# Shaping a minibinder against chemotaxis protein methyltransferase

Target, chemotaxis protein methyltransferase from Gammaproteobacteria: MTTSTLRSSNYTALQPLADTEFNFFRQWLFQNSGITLNDSKKSLVSGRLSKRIAKLGLGSFSAYLKIIRSGDKEEAQVLLNILTTNETYFFREHKHFEFMQSVILPDLKQAGKVSVWSAAASTGEEAYTVALIMADAFGLHGPWSVTGTDINTEVLSIGQRAIYPIEASVKIPESYRKKYCLKGKGKDQGLFRICGELRKQVNFTQHNLMQPYAGTERFNLVFLRNVLIYFDLEEKKEILRHVMNSMTPGGWLLVGHSESITGYSERIKQYQPGCYRLIS

Starting binder, 90 residues: MNFEELKEKIIESFGNVEPNEFVSLGDENVELSGYRDEDGKISYEYSRKKGFESFIKEFETDSLDEFIDFLEDLINSSEEFEKILSYFEN

Predicted starting complex, target first:
Amino acid sequence: MTTSTLRSSNYTALQPLADTEFNFFRQWLFQNSGITLNDSKKSLVSGRLSKRIAKLGLGSFSAYLKIIRSGDKEEAQVLLNILTTNETYFFREHKHFEFMQSVILPDLKQAGKVSVWSAAASTGEEAYTVALIMADAFGLHGPWSVTGTDINTEVLSIGQRAIYPIEASVKIPESYRKKYCLKGKGKDQGLFRICGELRKQVNFTQHNLMQPYAGTERFNLVFLRNVLIYFDLEEKKEILRHVMNSMTPGGWLLVGHSESITGYSERIKQYQPGCYRLIS
Amino acid sequence: MNFEELKEKIIESFGNVEPNEFVSLGDENVELSGYRDEDGKISYEYSRKKGFESFIKEFETDSLDEFIDFLEDLINSSEEFEKILSYFEN
Repeated sequence: MTTSTLRSSNYTALQPLADTEFNFFRQWLFQNSGITLNDSKKSLVSGRLSKRIAKLGLGSFSAYLKIIRSGDKEEAQVLLNILTTNETYFFREHKHFEFMQSVILPDLKQAGKVSVWSAAASTGEEAYTVALIMADAFGLHGPWSVTGTDINTEVLSIGQRAIYPIEASVKIPESYRKKYCLKGKGKDQGLFRICGELRKQVNFTQHNLMQPYAGTERFNLVFLRNVLIYFDLEEKKEILRHVMNSMTPGGWLLVGHSESITGYSERIKQYQPGCYRLIS
Repeated sequence: MNFEELKEKIIESFGNVEPNEFVSLGDENVELSGYRDEDGKISYEYSRKKGFESFIKEFETDSLDEFIDFLEDLINSSEEFEKILSYFEN
């Protein structure tokens, strides 16, 4: 976003995003994702879409709106990606992973196979943080898997490639880096990659949290972290219902530090702040 | 660029990958990758972006010769030959 590509050969400056145009995109995003944009997000939407409008050679937000209204499925996905980009990092909220190692994994050791869901995986750092821990506890080829989902297909593509700036690796314990990370060479200087065998245990797929999970997996552990903040209460409850319906009885559910689902459903019981169990 | 030039780049870039290293050619649309995990097993991968969906690995082998043969067949059989080669010029 920092470097603008100017389309100044047309002397008609892009008019500011009108309230009616913003309301279209707000309503569209809600209809397609359940995410609520409040009025304070108008400048964010304007800034992100202006770059796309310039790239397409368009002269207005109304012209872009017409493309979206026409039902162009490819551009609709691009719009979703533009409006849902959020950053994350390895070992974000590290206390959850300490709790995973000390409480959750011992609890799950008799389960046979352990299936974990990173339900708003973004660029994949959460999913791979889980995989690092699983591999270290159960082996690279152990009976476990991680499913990473997101509505944004660009971030999932980054997660599938699993290539990150070397600076991002500082959050990863050195012993894990030595075992499970590859150092970039040549044009990949300054990059690292999650090793091939770990990547085989992590799958990424597109999913809208407002819909039931389409797969047949039942998850022993779900990370639903740093995503509920984008939804209003009724949407949060619907998301939680879909998540609970994909969990094993007695499964674990983690939400972000600034999030709470206490009191949302009688089907879950708080174990400690941010950590819940599905009551079988 | 022609295929012989790409082949030379592949041999130069992928011919001596050490344990715990990776190297790639291409970009987020089409990627060639060579890597060794800690156990020393070599892998060569061809991946590409498929539509507006995620990035997909379409071929994998542990033989550089097989990888080069696959790429030659892919490029020679493609009506978009020049477009495919352009992904590896940067």

The site centres on target strands containing Ile163, Leu182, Lys183 and Arg193, beside a loop bearing Lys185, Lys187 and Asp188. Nearby target helices present Arg161, Arg199 and Lys200, along with a patch around Glu74, Gln77 and Thr153. The binder faces this surface with its strands and connecting loops.

Every structure and outcome here comes from computation rather than measurement. Each round mutates the running best, initially the starting binder, and is judged against it.

## The strand pairing and its neighbours

Round 1. Does E21D/E45S weaken or strengthen the binder's association with the target?

Prediction: It weakens it greatly, and the starting binder stays. On the binder's first strand, Glu21 forms a salt bridge with target Lys185. Aspartate keeps the charge but is shorter, and only rests against that lysine. On the third strand, Ser45 cannot replace the salt bridge from Glu45 to target Arg199. Binder Asp37 also loses its contacts with target Cys195, Gly196 and Glu197. A new bridge from binder Glu60 to target Lys200 apparently cannot compensate, though the cost cannot be assigned to either mutation alone.

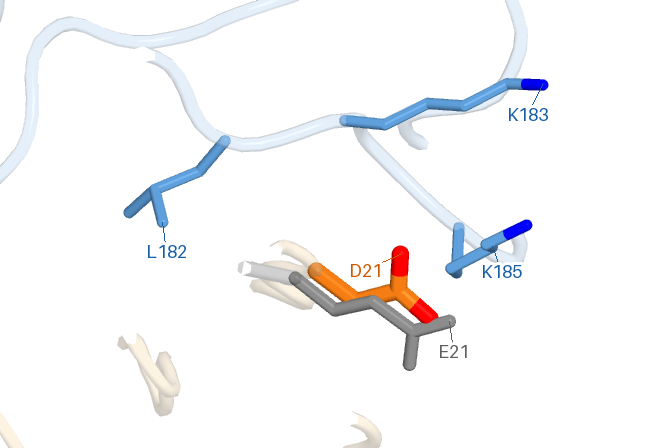
E21D beside target Leu182, Lys183 and Lys185, with the old side chain gray, the new one orange and target residues blue. Each close-up shows one of several predicted models, with close polar atoms joined by dashes; only those that persist from model to model count as bonds in the text.

Round 2. Is V23I/S24T better, worse or the same as the running best for binding the target?

Prediction: Better, and both mutations carry forward. On the first strand, Val23 only grazes the target loop, whereas the larger Ile23 settles against its Lys185. Thr24 keeps serine's hydrogen bonds to target Lys187 and Asp188 and adds packing against Asp188. Each side chain gains one carbon, plausibly filling space without sacrificing polar contacts. The bridge from binder Glu60 to target Lys200 appears here too.

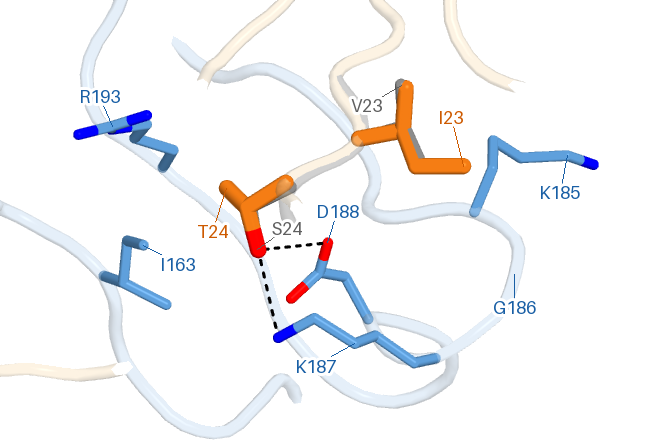
V23I/S24T beside target Lys185, Gly186, Lys187 and Asp188.

Round 3. Would the binder bind better or worse after N20E/F22L?

Prediction: Far worse, so neither is kept. On the first strand, Asn20 makes a backbone hydrogen bond with target Lys183. Phe22 pairs with the backbone of target Lys183 and Lys185 while nestling among Ile163, Leu182, Leu191, Phe192 and Arg193. The variant cannot be placed reliably on the target, so its contacts are unknown. Leucine may fill this space less well than a broad, flat ring, but the new charge at position 20 could also contribute.

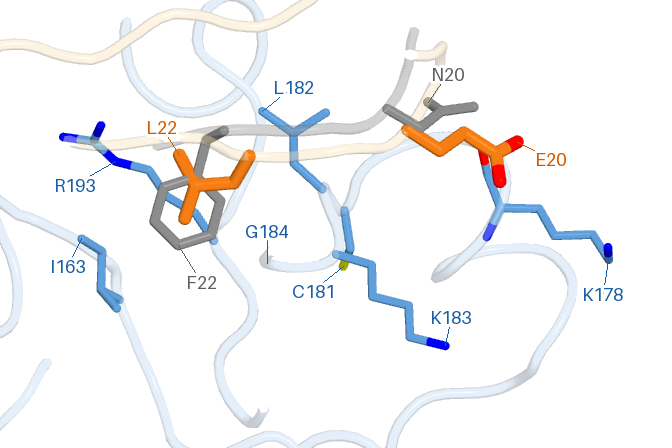
N20E/F22L with target Ile163, Leu182, Lys183 and Arg193.

## The loops facing the target helices

Round 4. Before N16E/S54P goes on the order sheet, does it hurt binding?

Prediction: No, it is essentially neutral, and the running best is unchanged. Binder loop position 16 has no lasting target contact as either asparagine or glutamate. In another loop, Ser54 skims target Ser157 and Gln160, while Pro54 lays its nonpolar ring against Thr153 and Leu156. That added packing brings this pair no net benefit.

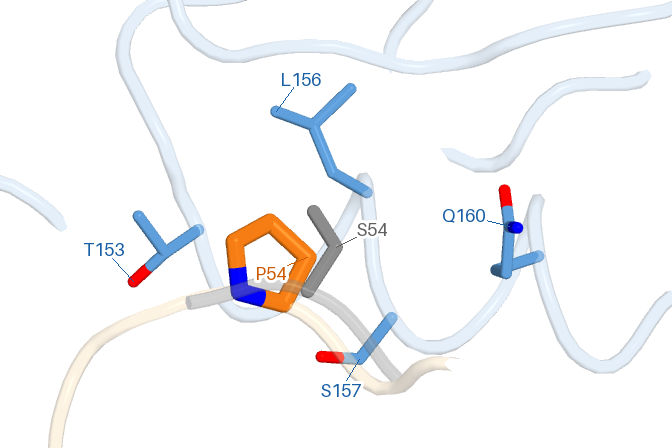
S54P beside target Thr153, Leu156, Ser157 and Gln160.

Round 5. Does E38R/E60S strengthen or weaken the complex?

Prediction: It does neither, and the pair is set aside. Binder loop residue Glu38 lies at the fringe of target Lys178 and Lys179, and Arg38 leans on Lys179 despite their shared charge. On the fourth strand, Ser60 gives up the Glu60 salt bridge to target Lys200. That bridge seems dispensable, unless the new packing offsets its loss.

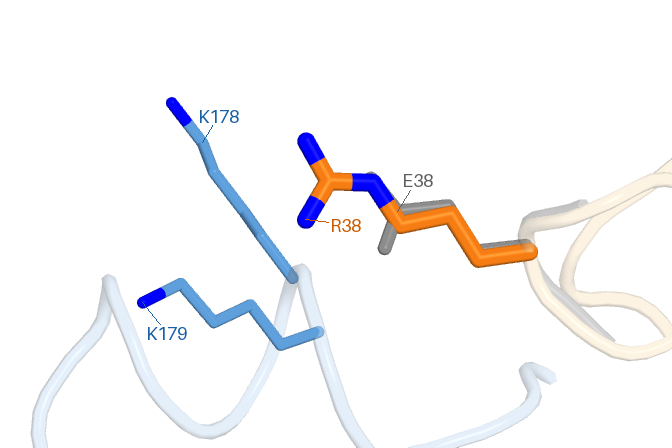
E38R beside target Lys178 and Lys179.

Round 6. Is G15S/S54P an upgrade?

Prediction: Yes, an upgrade, and both join the running best. Pro54 again replaces serine's glancing contact with packing against target Thr153 and Leu156. Position 15, in the binder's first helix, makes no steady target contact before or after. Proline may stiffen its loop, and replacing glycine may steady the helix. However, the contacts do not explain why Pro54 fares better with G15S than with N16E, so proline cannot take sole credit.

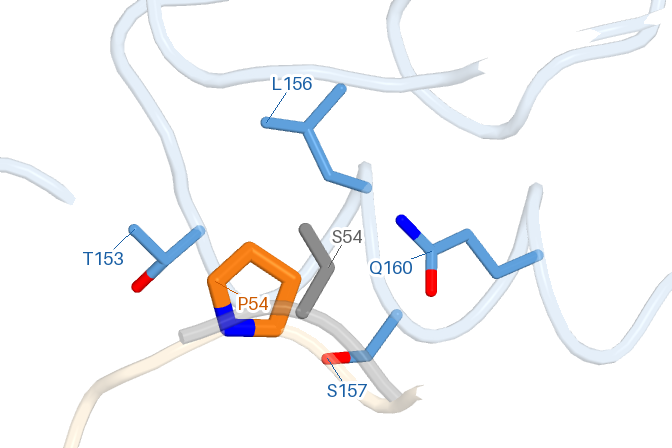
S54P with target Thr153, Leu156, Ser157 and Gln160.

Round 7. Does K49H/F52D weaken or strengthen the association?

Prediction: It weakens it, and both loop mutations are dropped. Binder Lys49 forms a salt bridge with target Glu154, whereas the shorter, mostly neutral His49 merely brushes Ser157. Binder Phe52 rests against target Glu74 and Gln77, and its backbone hydrogen-bonds to Thr153. Asp52 has only faint contact with target Lys73, Gln77 and Thr153. Aspartate may be too short to maintain the packing, although either mutation could be responsible.

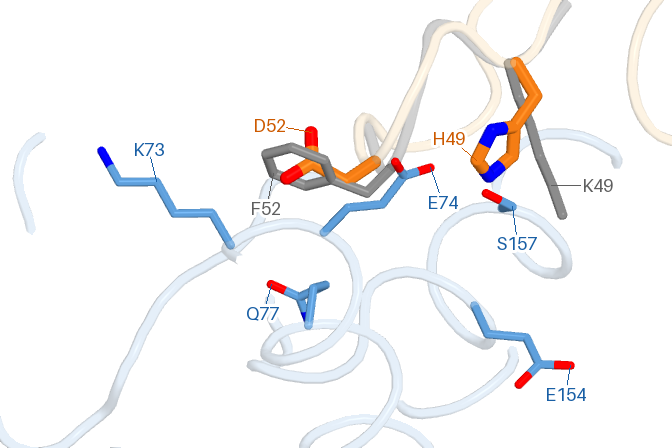
K49H/F52D near target Lys73, Glu74, Gln77, Glu154 and Ser157.

Round 8. Is S47G/F52E better, worse or the same as the running best?

Prediction: Better, and both are adopted. Glu52 preserves phenylalanine's packing against target Glu74 and Gln77 and the backbone hydrogen bond to Thr153, and also reaches target Val78. Position 52 therefore need not be aromatic, and the contrast with aspartate suggests that reach matters. Third-strand position 47 has no stable target contact as serine or glycine, but could influence the binder's shape. The bridge from binder Lys49 to target Glu154 disappears here too, making its loss a less likely explanation for round 7.

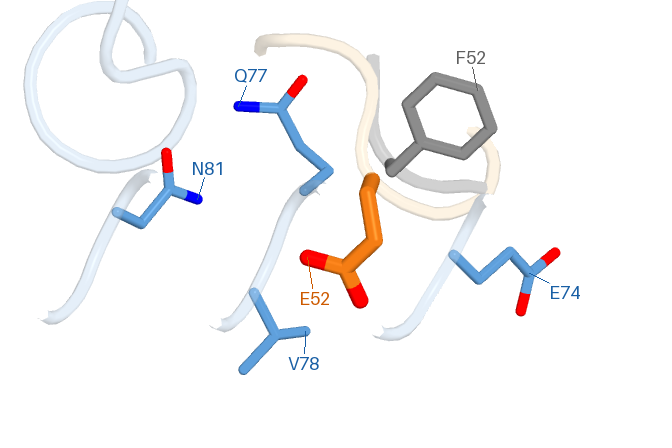
F52E beside target Glu74, Gln77, Val78 and Asn81.

## The sheet face and its borders

Round 9. Would the binder bind better or worse after E31R/S33T?

Prediction: Worse, so the running best stands. On the second strand, Glu31 forms salt bridges with target Arg161 and Arg193, and Ser33 hydrogen-bonds to Arg193. Arg31 loses those bridges and puts positive charge near Arg161, while Thr33 hardly reaches Arg193. Binder Thr24 also loses its hydrogen bond to target Lys187. New contacts, including a bridge from binder Glu45 to target Arg193, do not rescue the pair. Charge reversal is a likely cause, though it is not tested alone.

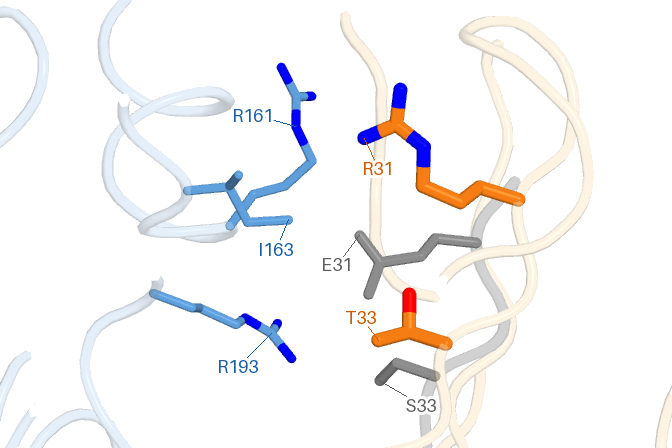
E31R/S33T beside target Arg161, Ile163 and Arg193.

Round 10. Before E38R/E53D is ordered, does it hurt binding?

Prediction: Yes, binding suffers, and the pair is discarded. Arg38 again turns a marginal contact into packing against target Lys179. Binder loop residue Glu53 only skirts target Thr153 and Ser157, but Asp53 sits near the like charge of target Glu74. Binder Glu52 loses its hold on target Gln77 and Thr153, and binder Glu31 loses its bridge to target Arg193, although other bridges form. Since E38R belongs to a neutral pair in round 5, suspicion falls on Asp53 disturbing its loop, but the backgrounds differ.

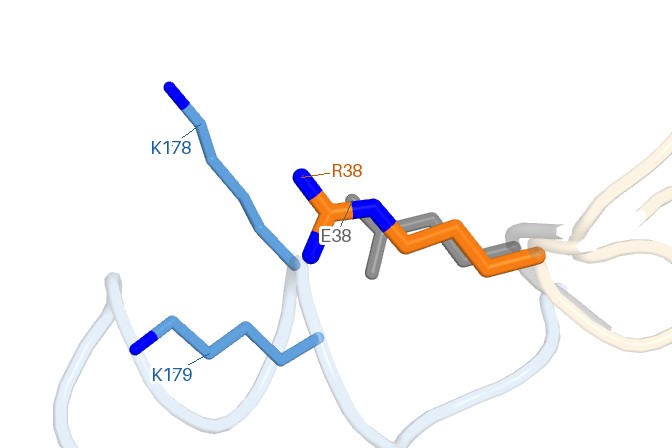
E38R with target Lys178 and Lys179.

Round 11. Does F22W/T24S strengthen or weaken the complex?

Prediction: It weakens it, so Phe22 and Thr24 stay. Trp22 maintains the first strand's backbone pairing but, despite its size, loses packing against target Leu191 and Phe192. Ser24 retains threonine's hydrogen bonds without its packing against target Asp188. Binder Asp37 also comes away from the target. A poorer ring fit, the missing methyl group or both may account for the decline.

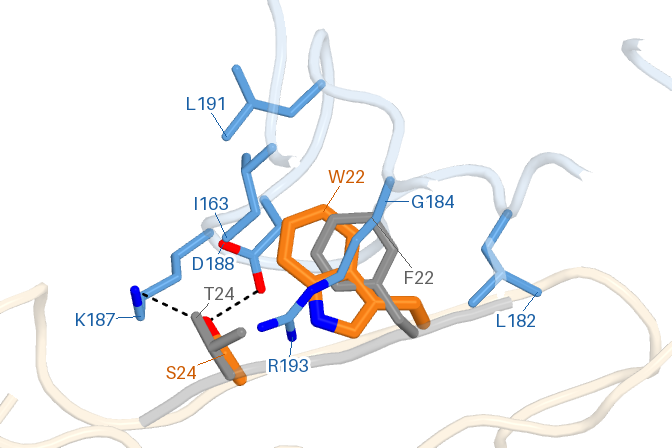
F22W/T24S among target Ile163, Leu182, Asp188, Leu191 and Arg193.

Round 12. Is Y35S/N90S an upgrade?

Prediction: No, more of a sidegrade, and it is not retained. On the second strand, Tyr35 covers target Leu182 and Gly196, while the small Ser35 scarcely meets Leu182. At the binder's end, Ser90 loses the faint contact of Asn90 with target Lys187. Binder Asp37 detaches again, and binder Glu60 nears the like charge of target Glu197. The Tyr35 ring and the Asp37 contacts thus appear less important than they look.

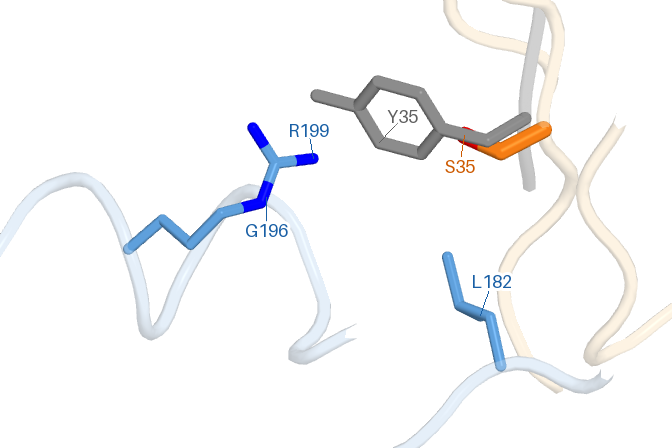
Y35S beside target Leu182, Gly196 and Arg199.

Round 13. Does E21Q/I23Y weaken or strengthen the association?

Prediction: It does neither, leaving the running best in place. On the first strand, Gln21 still lies against target Lys185 but lacks the charge for glutamate's salt bridge. Tyr23 extends isoleucine's packing from target Lys185 to Gly186. Either the bridge matters little or tyrosine makes up for it. This hints that the loss in round 1 involves more than that bridge.

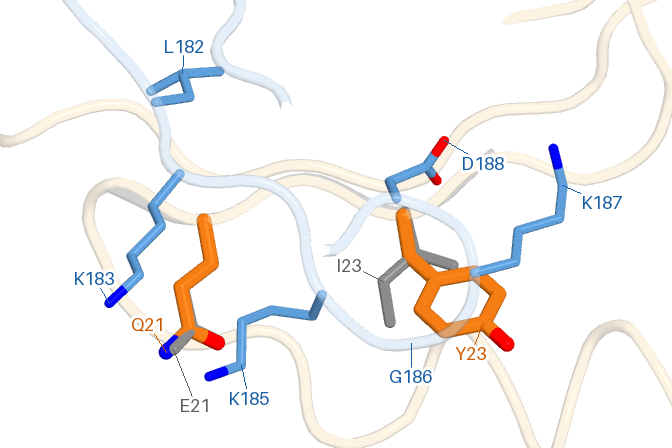
E21Q/I23Y along target Lys183, Lys185, Gly186 and Asp188.

Round 14. Is E38D/K57W better, worse or the same as the running best?

Prediction: About the same, so neither carries forward. Like Glu38, Asp38 stays at the margin of target Lys178 and Lys179. On the fourth strand, Lys57 has little contact with target Lys200, whereas Trp57 lies against target Arg193 and hydrogen-bonds to the backbone of Gln160. An indole ring suits both roles, and the contacts do not explain the lack of gain.

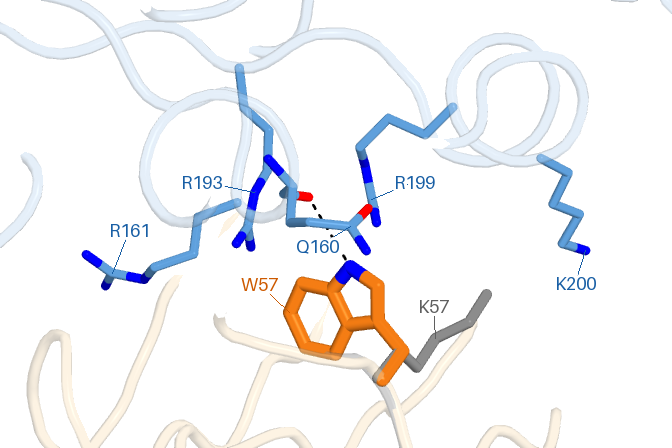
K57W near target Gln160, Arg161, Arg193 and Lys200.

Round 15. Would the binder bind better or worse after E28Y/E45W?

Prediction: Worse, and the pair is left behind. In a binder loop, Tyr28 keeps the Glu28 packing against target Arg161 and adds Ile158. On the third strand, Trp45 trades the Glu45 salt bridge to target Arg199 for slight contact with Arg193 and Arg199. Binder Glu60 loses its bridge, and binder Glu52 lies near acidic target Glu74 and Glu154. Both variants lacking Glu45 fare worse, suggesting that its charge matters, though neither isolates it.

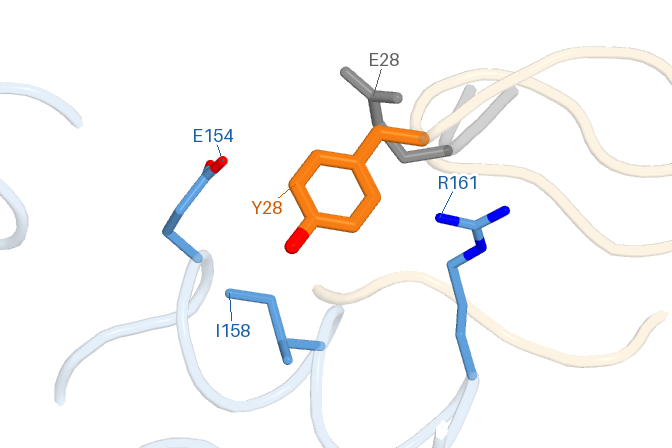
E28Y beside target Glu154, Ile158 and Arg161.

## The whole interface

The overall best comes from round 8 and carries G15S/V23I/S24T/S47G/F52E/S54P. It is predicted to bind far better than the starting binder, with a confidently modelled interface.

Its sequence: MNFEELKEKIIESFSNVEPNEFITLGDENVELSGYRDEDGKISYEYGRKKGEEPFIKEFETDSLDEFIDFLEDLINSSEEFEKILSYFEN

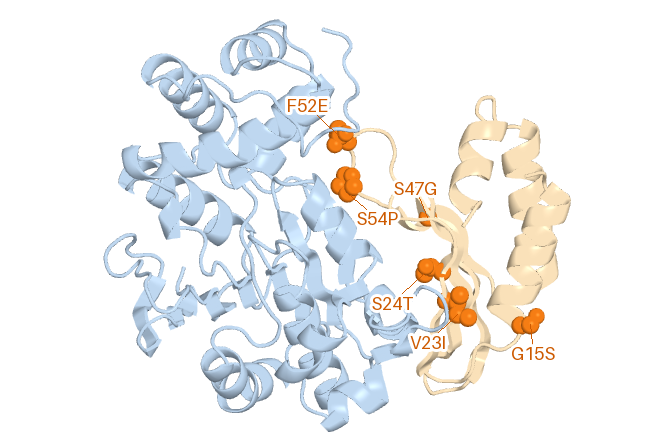
The final complex, with the target pale blue, the binder pale orange and side chains that differ from the start as orange spheres.

The predictions favor a first strand paired with the backbone of target Lys183 and Lys185, with phenylalanine at binder position 22, a sizeable packing side chain at 23 and threonine at 24. Across the sheet, they favor acidic Glu31 and Glu45 and small, polar Ser33 facing target Arg161, Arg193 and Arg199. In the binder loop facing the helices, they favor the reach of Glu52, together with Gly47, and the compact ring of Pro54, together with Ser15.

Because the mutations come in pairs, these individual preferences remain inferences. Binder positions 35, 38, 57 and 60 appear more tolerant, and extra contacts alone do not ensure a gain. The predictions argue against resizing Phe22, placing positive charge at 31, removing the acid at 45, or shortening 52 or 53 to aspartate.